The target is a MoaD/ThiS family protein from Thermodesulfobacteriota.

Target sequence: MNVQIMCREHQFPPGTKFRAVVELIRQRLAEEPMIKAIKAKTGQDHIVFVLNGRIIREPAYDQTELQEGDDIRWVHPYFGG

Starting nanobody, numbered sequentially along the chain: QVQLQESGGGLVQPGGSLRLSCIASGRTDSISIMGWFRQVPGKERTFVSGILWIGGTTYYVNSVKGRFTISRDRAKNTVYLQMNSLKPEDTAVYYCAALLRDAMYSYWGQGTQVTVSS

Predicted complex (target, then binder):
């Protein structure tokens, strides 16, 4: 099935849980120098995941199945006022 | 897509000061974090300082704490690095970096040379 991650299409097997996206994105961002630096200072990357316009957090990562056409985004810490 | 232009590098004696500036243009309304990295020949770029664009929280590598100050002017899309009490080990090319909320990688300037020598 196809989902959108930051406006780019990705394919996953049917039955895939949202955690697979969290792991993919965190793995990709772990090499980003700015994220590494913040993680080194705070102990966490503080990335917040958004599914179809709504914040998704633990434990929902393992309880939420990906659906065709899901729109998945992430936001970096402290991006709001 | 954001473009970054650094300025303010130069040659200075130990104990001296320099102020770096970096002006951002393009999709500046999406900037989440800006900061400074530095690189000596043959080594990877290393973090110096960063600032959260909206909230203003600052971060520093331990070796520059108390000597360097990062700040930003959001109206001018500019980040600054005030470097005081400069040491020879601060000699490097300093790169401005910006991470946008919707990007998987940082945008980089072309770098400005800082040389601290007697």
């Amino acid at each position: 099935m196809n989902v959108q991650i930051m406006c780019r299409e990705h394919q996953f097997p049917p039955g895939t849980k949202f955690r697979a996206v969290v792991e993919l994105i965190r793995q990709r961002l772990a090499e980003e120098p700015m994220i590494k630096a913040i993680k080194a200072k705070t102990g966490q990357d503080h990335i917040v995941f958004v599914l179809n316009g709504r914040i998704i957090r633990e434990p929902a990562y393992d309880q939420t199945e990906l659906q065709e056409g899901d729109d998945i985004r992430w936001v970096h810490p402290y991006f709001g006022g | 897509q954001v473009q970054l232009q650094e300025s303010g590098g130069g040659l200075v004696q130990p104990g001296g000061s320099l102020r770096l500036s970096c002006i951002a243009s393009g999709r500046t309304d999406s900037i989440s974090i800006m900061g400074w990295f530095r690189q000596v020949p043959g080594k990877e770029r290393t973090f110096v300082s960063g600032i959260l664009w909206i909230g203003g929280t600052t971060y520093y590598v331990n070796s520059v704490k108390g000597r360097f100050t990062i700040s930003r002017d959001r109206a001018k899309n500019t980040v600054y690095l005030q470097m005081n009490s400069l040491k020879p080990e601060d000699t490097a090319v300093y790169y401005c970096a910006a991470l946008l909320r919707d990007a998987m990688y940082s945008y980089w300037g072309q770098g400005t040379q800082v040389t601290v020598s007697s």

All structures and binding effects described here, however plausible, come from computation rather than measurement.

## Trial 1: Position 59

The first substitution is Y59→L, in the binder's CDR2. The starting design has no reliable pose, so the tyrosine's contacts are unknown.

The change is predicted to be helpful, and this design becomes the parent. L59 rests against target I38 and K41. A compact, nonpolar side chain probably suits the surface formed by an isoleucine and the hydrocarbon stem of a lysine.

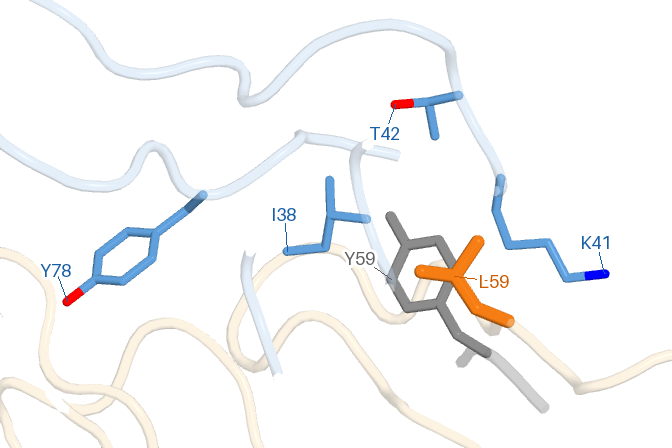
Y59→L beside target I38, K41, T42 and Y78, with the old side chain gray, the new one orange and target residues blue. Here and below, any dashes link polar atoms that lie close in one sampled model; the discussion ignores those that don't recur across predictions.

## Trial 2: Positions 32 and 52

In the parent of S32→D + L52→S, binder S32 hydrogen-bonds to the backbone of target H76 and P77, while binder L52 lies against target F79.

The pair is computed to be highly favorable and is carried forward. D32 contacts target V75 and hydrogen-bonds to both the side chain and backbone of H76. S52 keeps the F79 contact and bonds to the P77 backbone, as does binder G55. Binder I33 moves from target I38 to H76 and F79. Small polar groups seem to suit this loop's exposed backbone, though neither substitution can be credited alone.

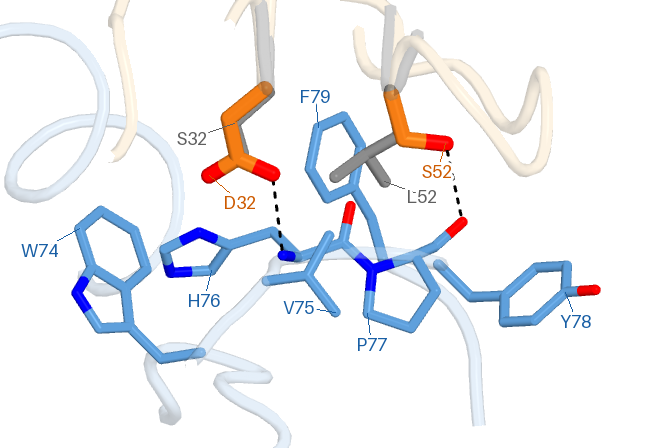
S32→D + L52→S along target W74 to F79, with the old binder overlaid on the new pose.

## Trial 3: Position 102

D102→Y replaces a CDR3 aspartate that only grazes target M6 and R8.

It is predicted to be harmless but brings no gain, so the parent stays. Y102 meets target M6, R73 and W74 and forms a backbone hydrogen bond with W74. The contacts do not explain why this buys nothing.

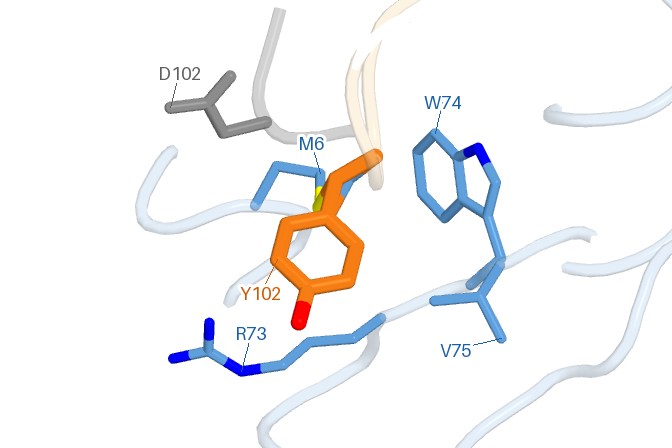
D102→Y near target M6, R73, W74 and V75, with the old binder overlaid on the new pose.

## Trial 4: Position 106

Binder S106 hydrogen-bonds to target E32 through both its backbone and its side chain. This trial tests S106→L.

The result is computed to be very unfavorable, and serine is kept. No dependable pose remains. Leucine cannot replace the hydroxyl's bond and would put a greasy group beside a carboxylate, which may explain the loss.

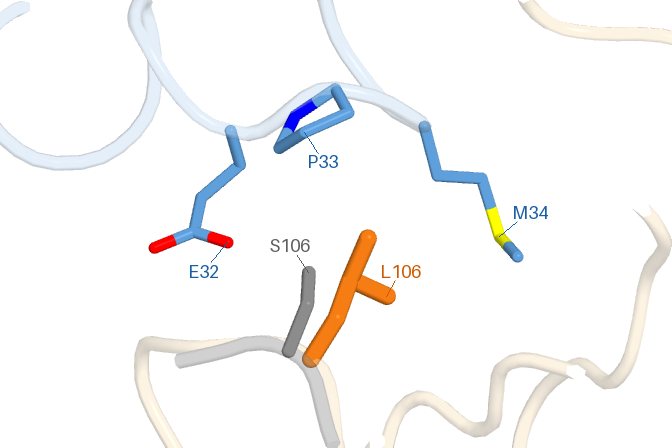
S106→L near target E32, P33 and M34.

## Trial 5: Position 51

I51→F enlarges a CDR2 residue that has only marginal contact with target F79.

The predicted effect is neutral, leaving the parent in place. The phenylalanine hardly reaches F79 either, although binder S52 gains a bond to the target H76 backbone and binder I54 meets target P77. Side chain 51 probably contributes little directly.

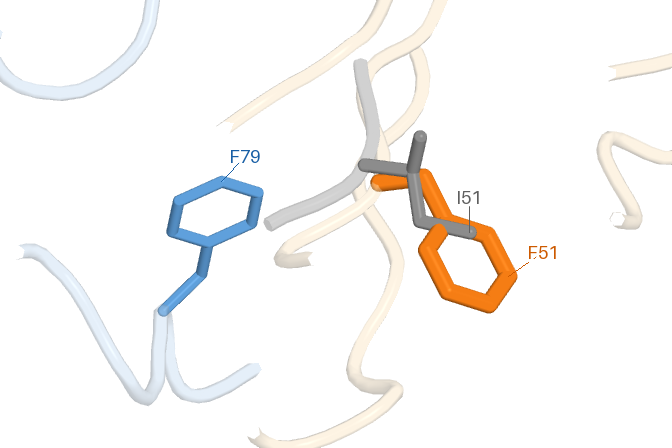
I51→F with target F79.

## Trial 6: Position 59

L59→Y restores the original tyrosine where the parent's leucine now touches target I38, K41, T42 and F79.

This reversal is predicted to be very harmful and is dropped. Y59 retains only I38, and binder S52 loses its hold on target P77 and F79. The long, flat ring apparently fits poorly between the target's helix and loop, disturbing other parts of CDR2.

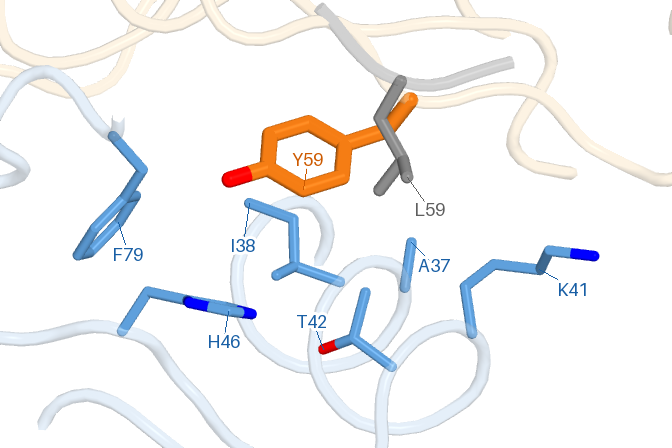
L59→Y among target A37, I38, K41, T42, H46 and F79.

## Trial 7: Position 105

Y105→N alters a CDR3 residue that merely brushes target E32.

The computed effect is negligible, and the parent is unchanged. N105 is just as peripheral. Binder L99 gains contact with target M34 and H76, while binder D32 and S52 each lose a hydrogen bond to the target loop. These shifts may offset one another.

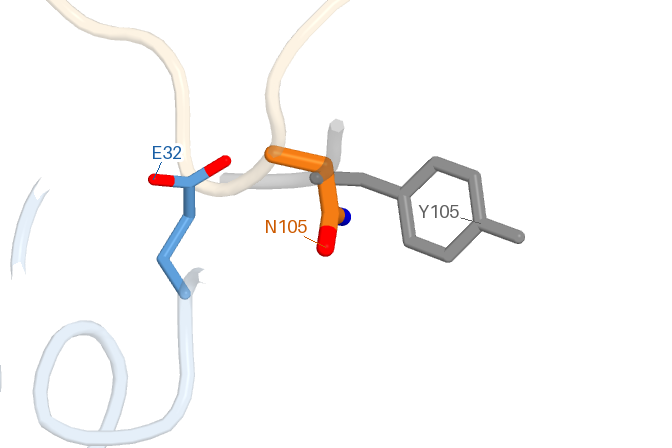
Y105→N with target E32.

## Trial 8: Positions 35 and 56

G35→S + G56→L gives side chains to two binder glycines, which lightly touch target M34 and P77, respectively.

Together they are computed to be strongly unfavorable, and neither is kept. The binder no longer has a credible pose. Glycine allows close approach and unusual backbone angles, so crowding or strain is plausible, but this trial cannot say at which position.

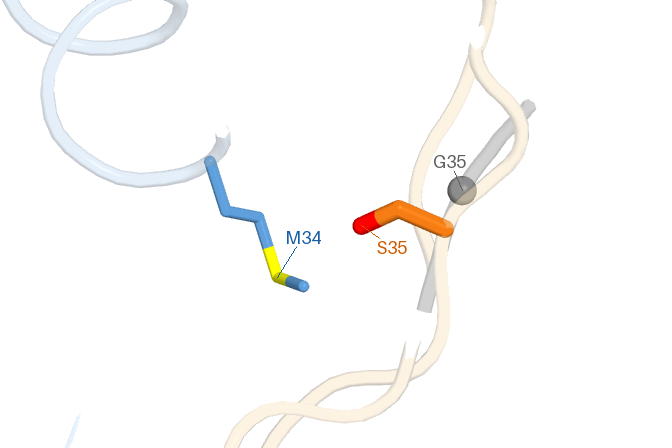
G35→S with target M34.

## Trial 9: Position 51

I51→V trims the binder isoleucine at the fringe of target F79.

The substitution is predicted to be harmless, with no advantage over the parent, which stays. Valine also makes scant contact. Both larger and smaller hydrophobic residues are thus tolerated, as expected if this side chain lies largely outside the interface.

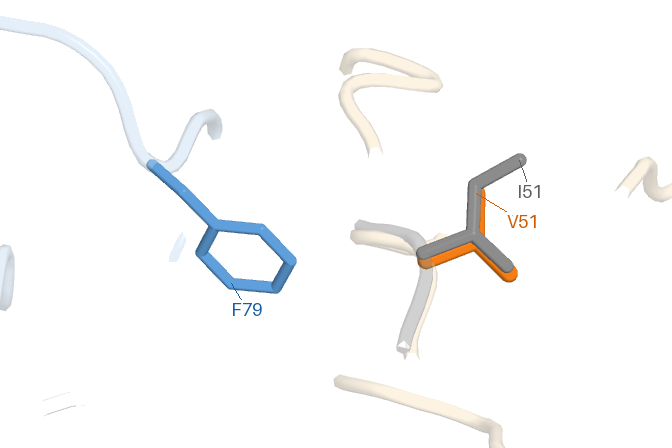
I51→V with target F79.

## Trial 10: Position 50

G50→D places an acid at a CDR2 glycine that scarcely touches target F79.

A severely harmful effect is predicted, so glycine remains. The variant has no trustworthy pose. A carboxylate here would probably be crowded and stripped of water beside target M34, I38 and F79, none of which can balance its charge.

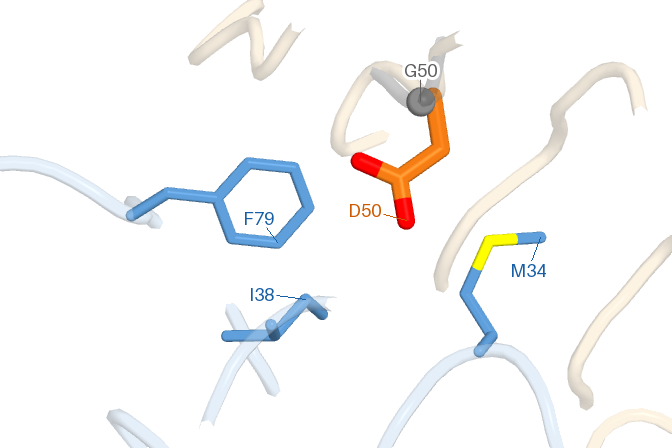
G50→D near target M34, I38 and F79, with the variant overlaid on the earlier design's pose.

## Trial 11: Position 97

At the base of CDR3, binder A97 only just reaches target M34. The substitution is A97→H.

It is computed to be favorable, and the variant becomes the new parent. H97 now packs against M34. The ring likely fills space that alanine leaves empty, giving the flexible methionine a broader surface to rest on.

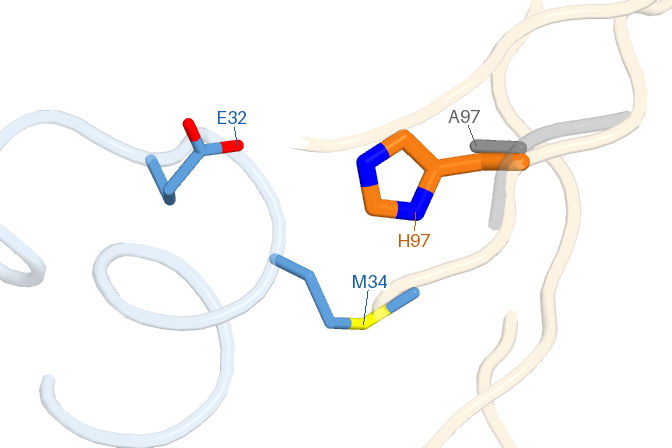
A97→H beside target E32 and M34.

## Trial 12: Positions 35 and 57

G35→S + T57→Y changes the binder glycine at the edge of target M34 and a threonine that sits against target Y78 and F79.

The combination is predicted to be harmful and is set aside. S35 still hardly touches M34, Y57 keeps Y78 but loses F79, and binder H97 comes away from M34. Either substitution could be responsible. A pose survives with S35 here, which tentatively points to G56→L in trial 8.

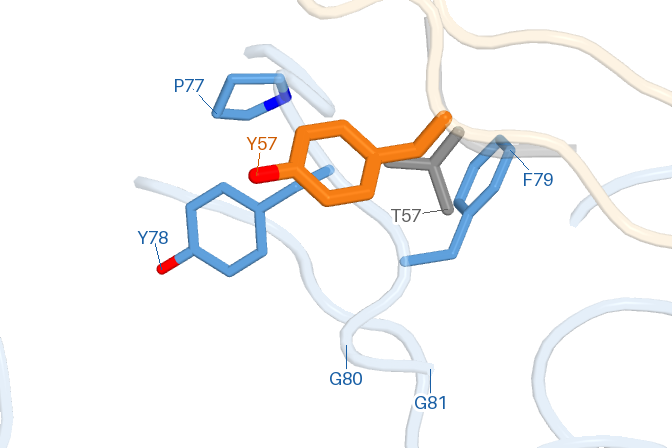
T57→Y beside target P77, Y78, F79, G80 and G81.

## Trial 13: Positions 52 and 59

S52→I + L59→Y involves two CDR2 contacts. Binder S52 bonds to the target P77 backbone and touches F79, while binder L59 spans target I38, K41, T42 and F79.

The computed outcome is highly unfavorable, and the parent stands. The pose shifts, I52 finds no lasting contact, and Y59 holds only I38 and T42. Losing the serine hydroxyl may matter, but trial 6 suggests that the tyrosine alone could account for the decline.

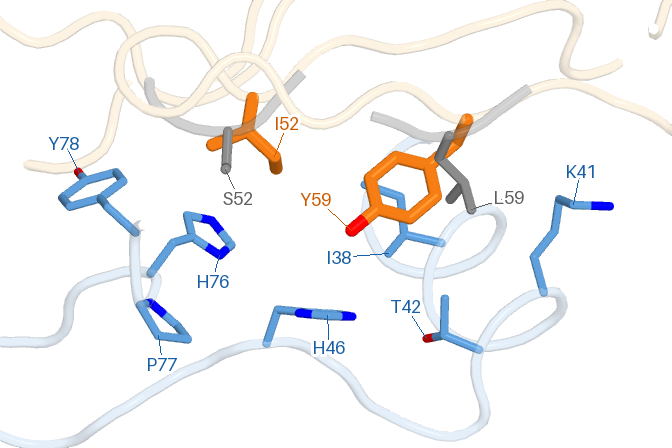
S52→I + L59→Y near target I38, K41, T42, H46, H76, P77 and Y78.

## Trial 14: Positions 57 and 102

T57→I + D102→Y replaces the binder threonine against target Y78 and F79, along with the CDR3 aspartate. In the current parent, D102 forms a salt bridge with target R73 and hydrogen-bonds to the W74 backbone.

This pair is predicted to be very harmful and is not adopted. I57 loses Y78 and only skims F79. Y102 contacts target M6, R73, W74 and V75 and keeps the backbone pairing, but cannot form the salt bridge. The neutral result in trial 3 casts suspicion on T57→I, yet that parent showed no salt bridge to lose, so the cause remains open.

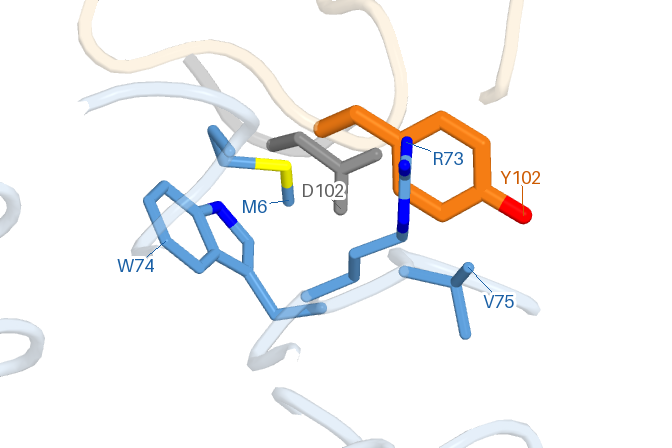
D102→Y beside target M6, R73, W74 and V75.

## Trial 15: Position 101

R101→Y exchanges a CDR3 arginine that leans on target V75 for an aromatic residue.

The change is computed to be strongly unfavorable, so arginine stays. Y101 contacts target M6 and W74 instead, and neighboring binder D102 loses both its R73 salt bridge and its backbone pairing with W74. The ring seems to pull CDR3 out of alignment with the target strand.

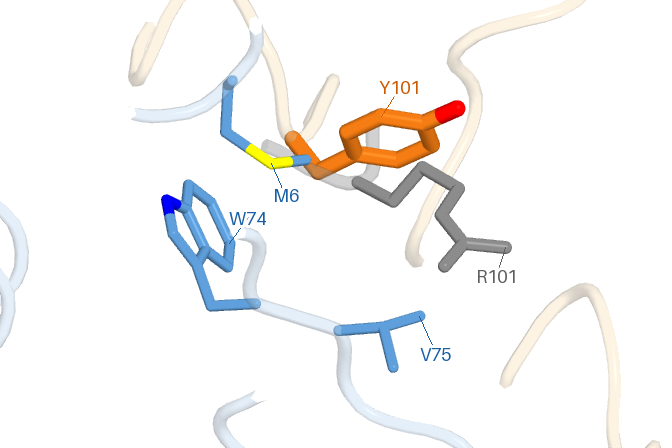
R101→Y near target M6, W74 and V75.

## Trial 16: Positions 59 and 105

L59→K + Y105→F alters the binder leucine nestled among target I38, K41, T42 and F79, and the tyrosine that grazes target E32.

The two are predicted to be very harmful and are discarded. In a shifted pose, K59 retains only F79, F105 faintly touches target R8 and R28, and binder D32 and S52 lose bonds to the loop backbone. Since position 105 tolerated asparagine, the likelier cause is the lysine, which brings positive charge to a largely nonpolar patch beside target K41.

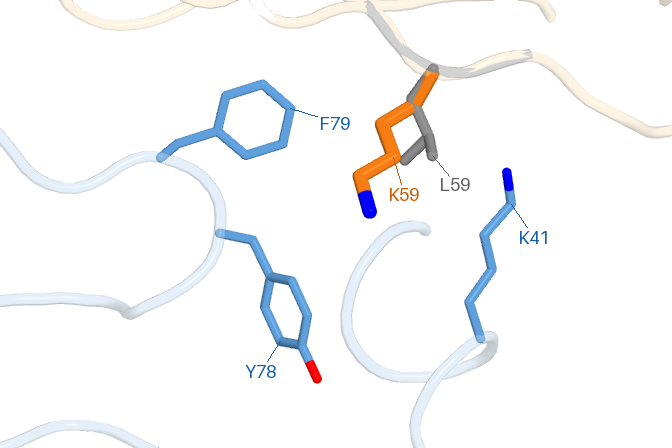
L59→K near target K41, Y78 and F79, with the old binder overlaid on the new pose.

## What the target asks of a binder

The best design comes from trial 11 and carries S32→D + L52→S + Y59→L + A97→H. It is predicted to bind far better than the start, with a confidently modelled interface.

Final sequence: QVQLQESGGGLVQPGGSLRLSCIASGRTDSIDIMGWFRQVPGKERTFVSGISWIGGTTLYVNSVKGRFTISRDRAKNTVYLQMNSLKPEDTAVYYCHALLRDAMYSYWGQGTQVTVSS

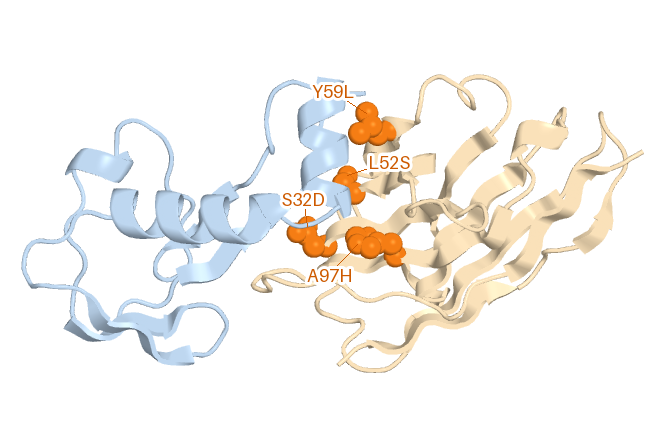
The final complex, with the target pale blue, the binder pale orange and side chains that differ from the start as orange spheres.

On the target's helical face, the predictions favor close-fitting packing: leucine at binder 59 against target I38, K41, T42 and F79, and histidine at binder 97 against target M34. Binder I33, F37 and F47 also surround M34, though none was varied.

Along the target loop from H76 to F79, they favor small polar side chains: binder D32 and S52, supported as a pair, with T57 beside them. In CDR3, they favor keeping R101 on target V75, D102 paired with target R73 and W74, and the S106 hydroxyl on target E32. Binder positions 51 and 105 appear more forgiving.

The predictions argue against tyrosine at binder 59 or 101, aspartate at 50 and leucine at 106. Lysine at 59 and bulkier residues at 52, 56 and 57 are also suspect, although these appeared only in combinations.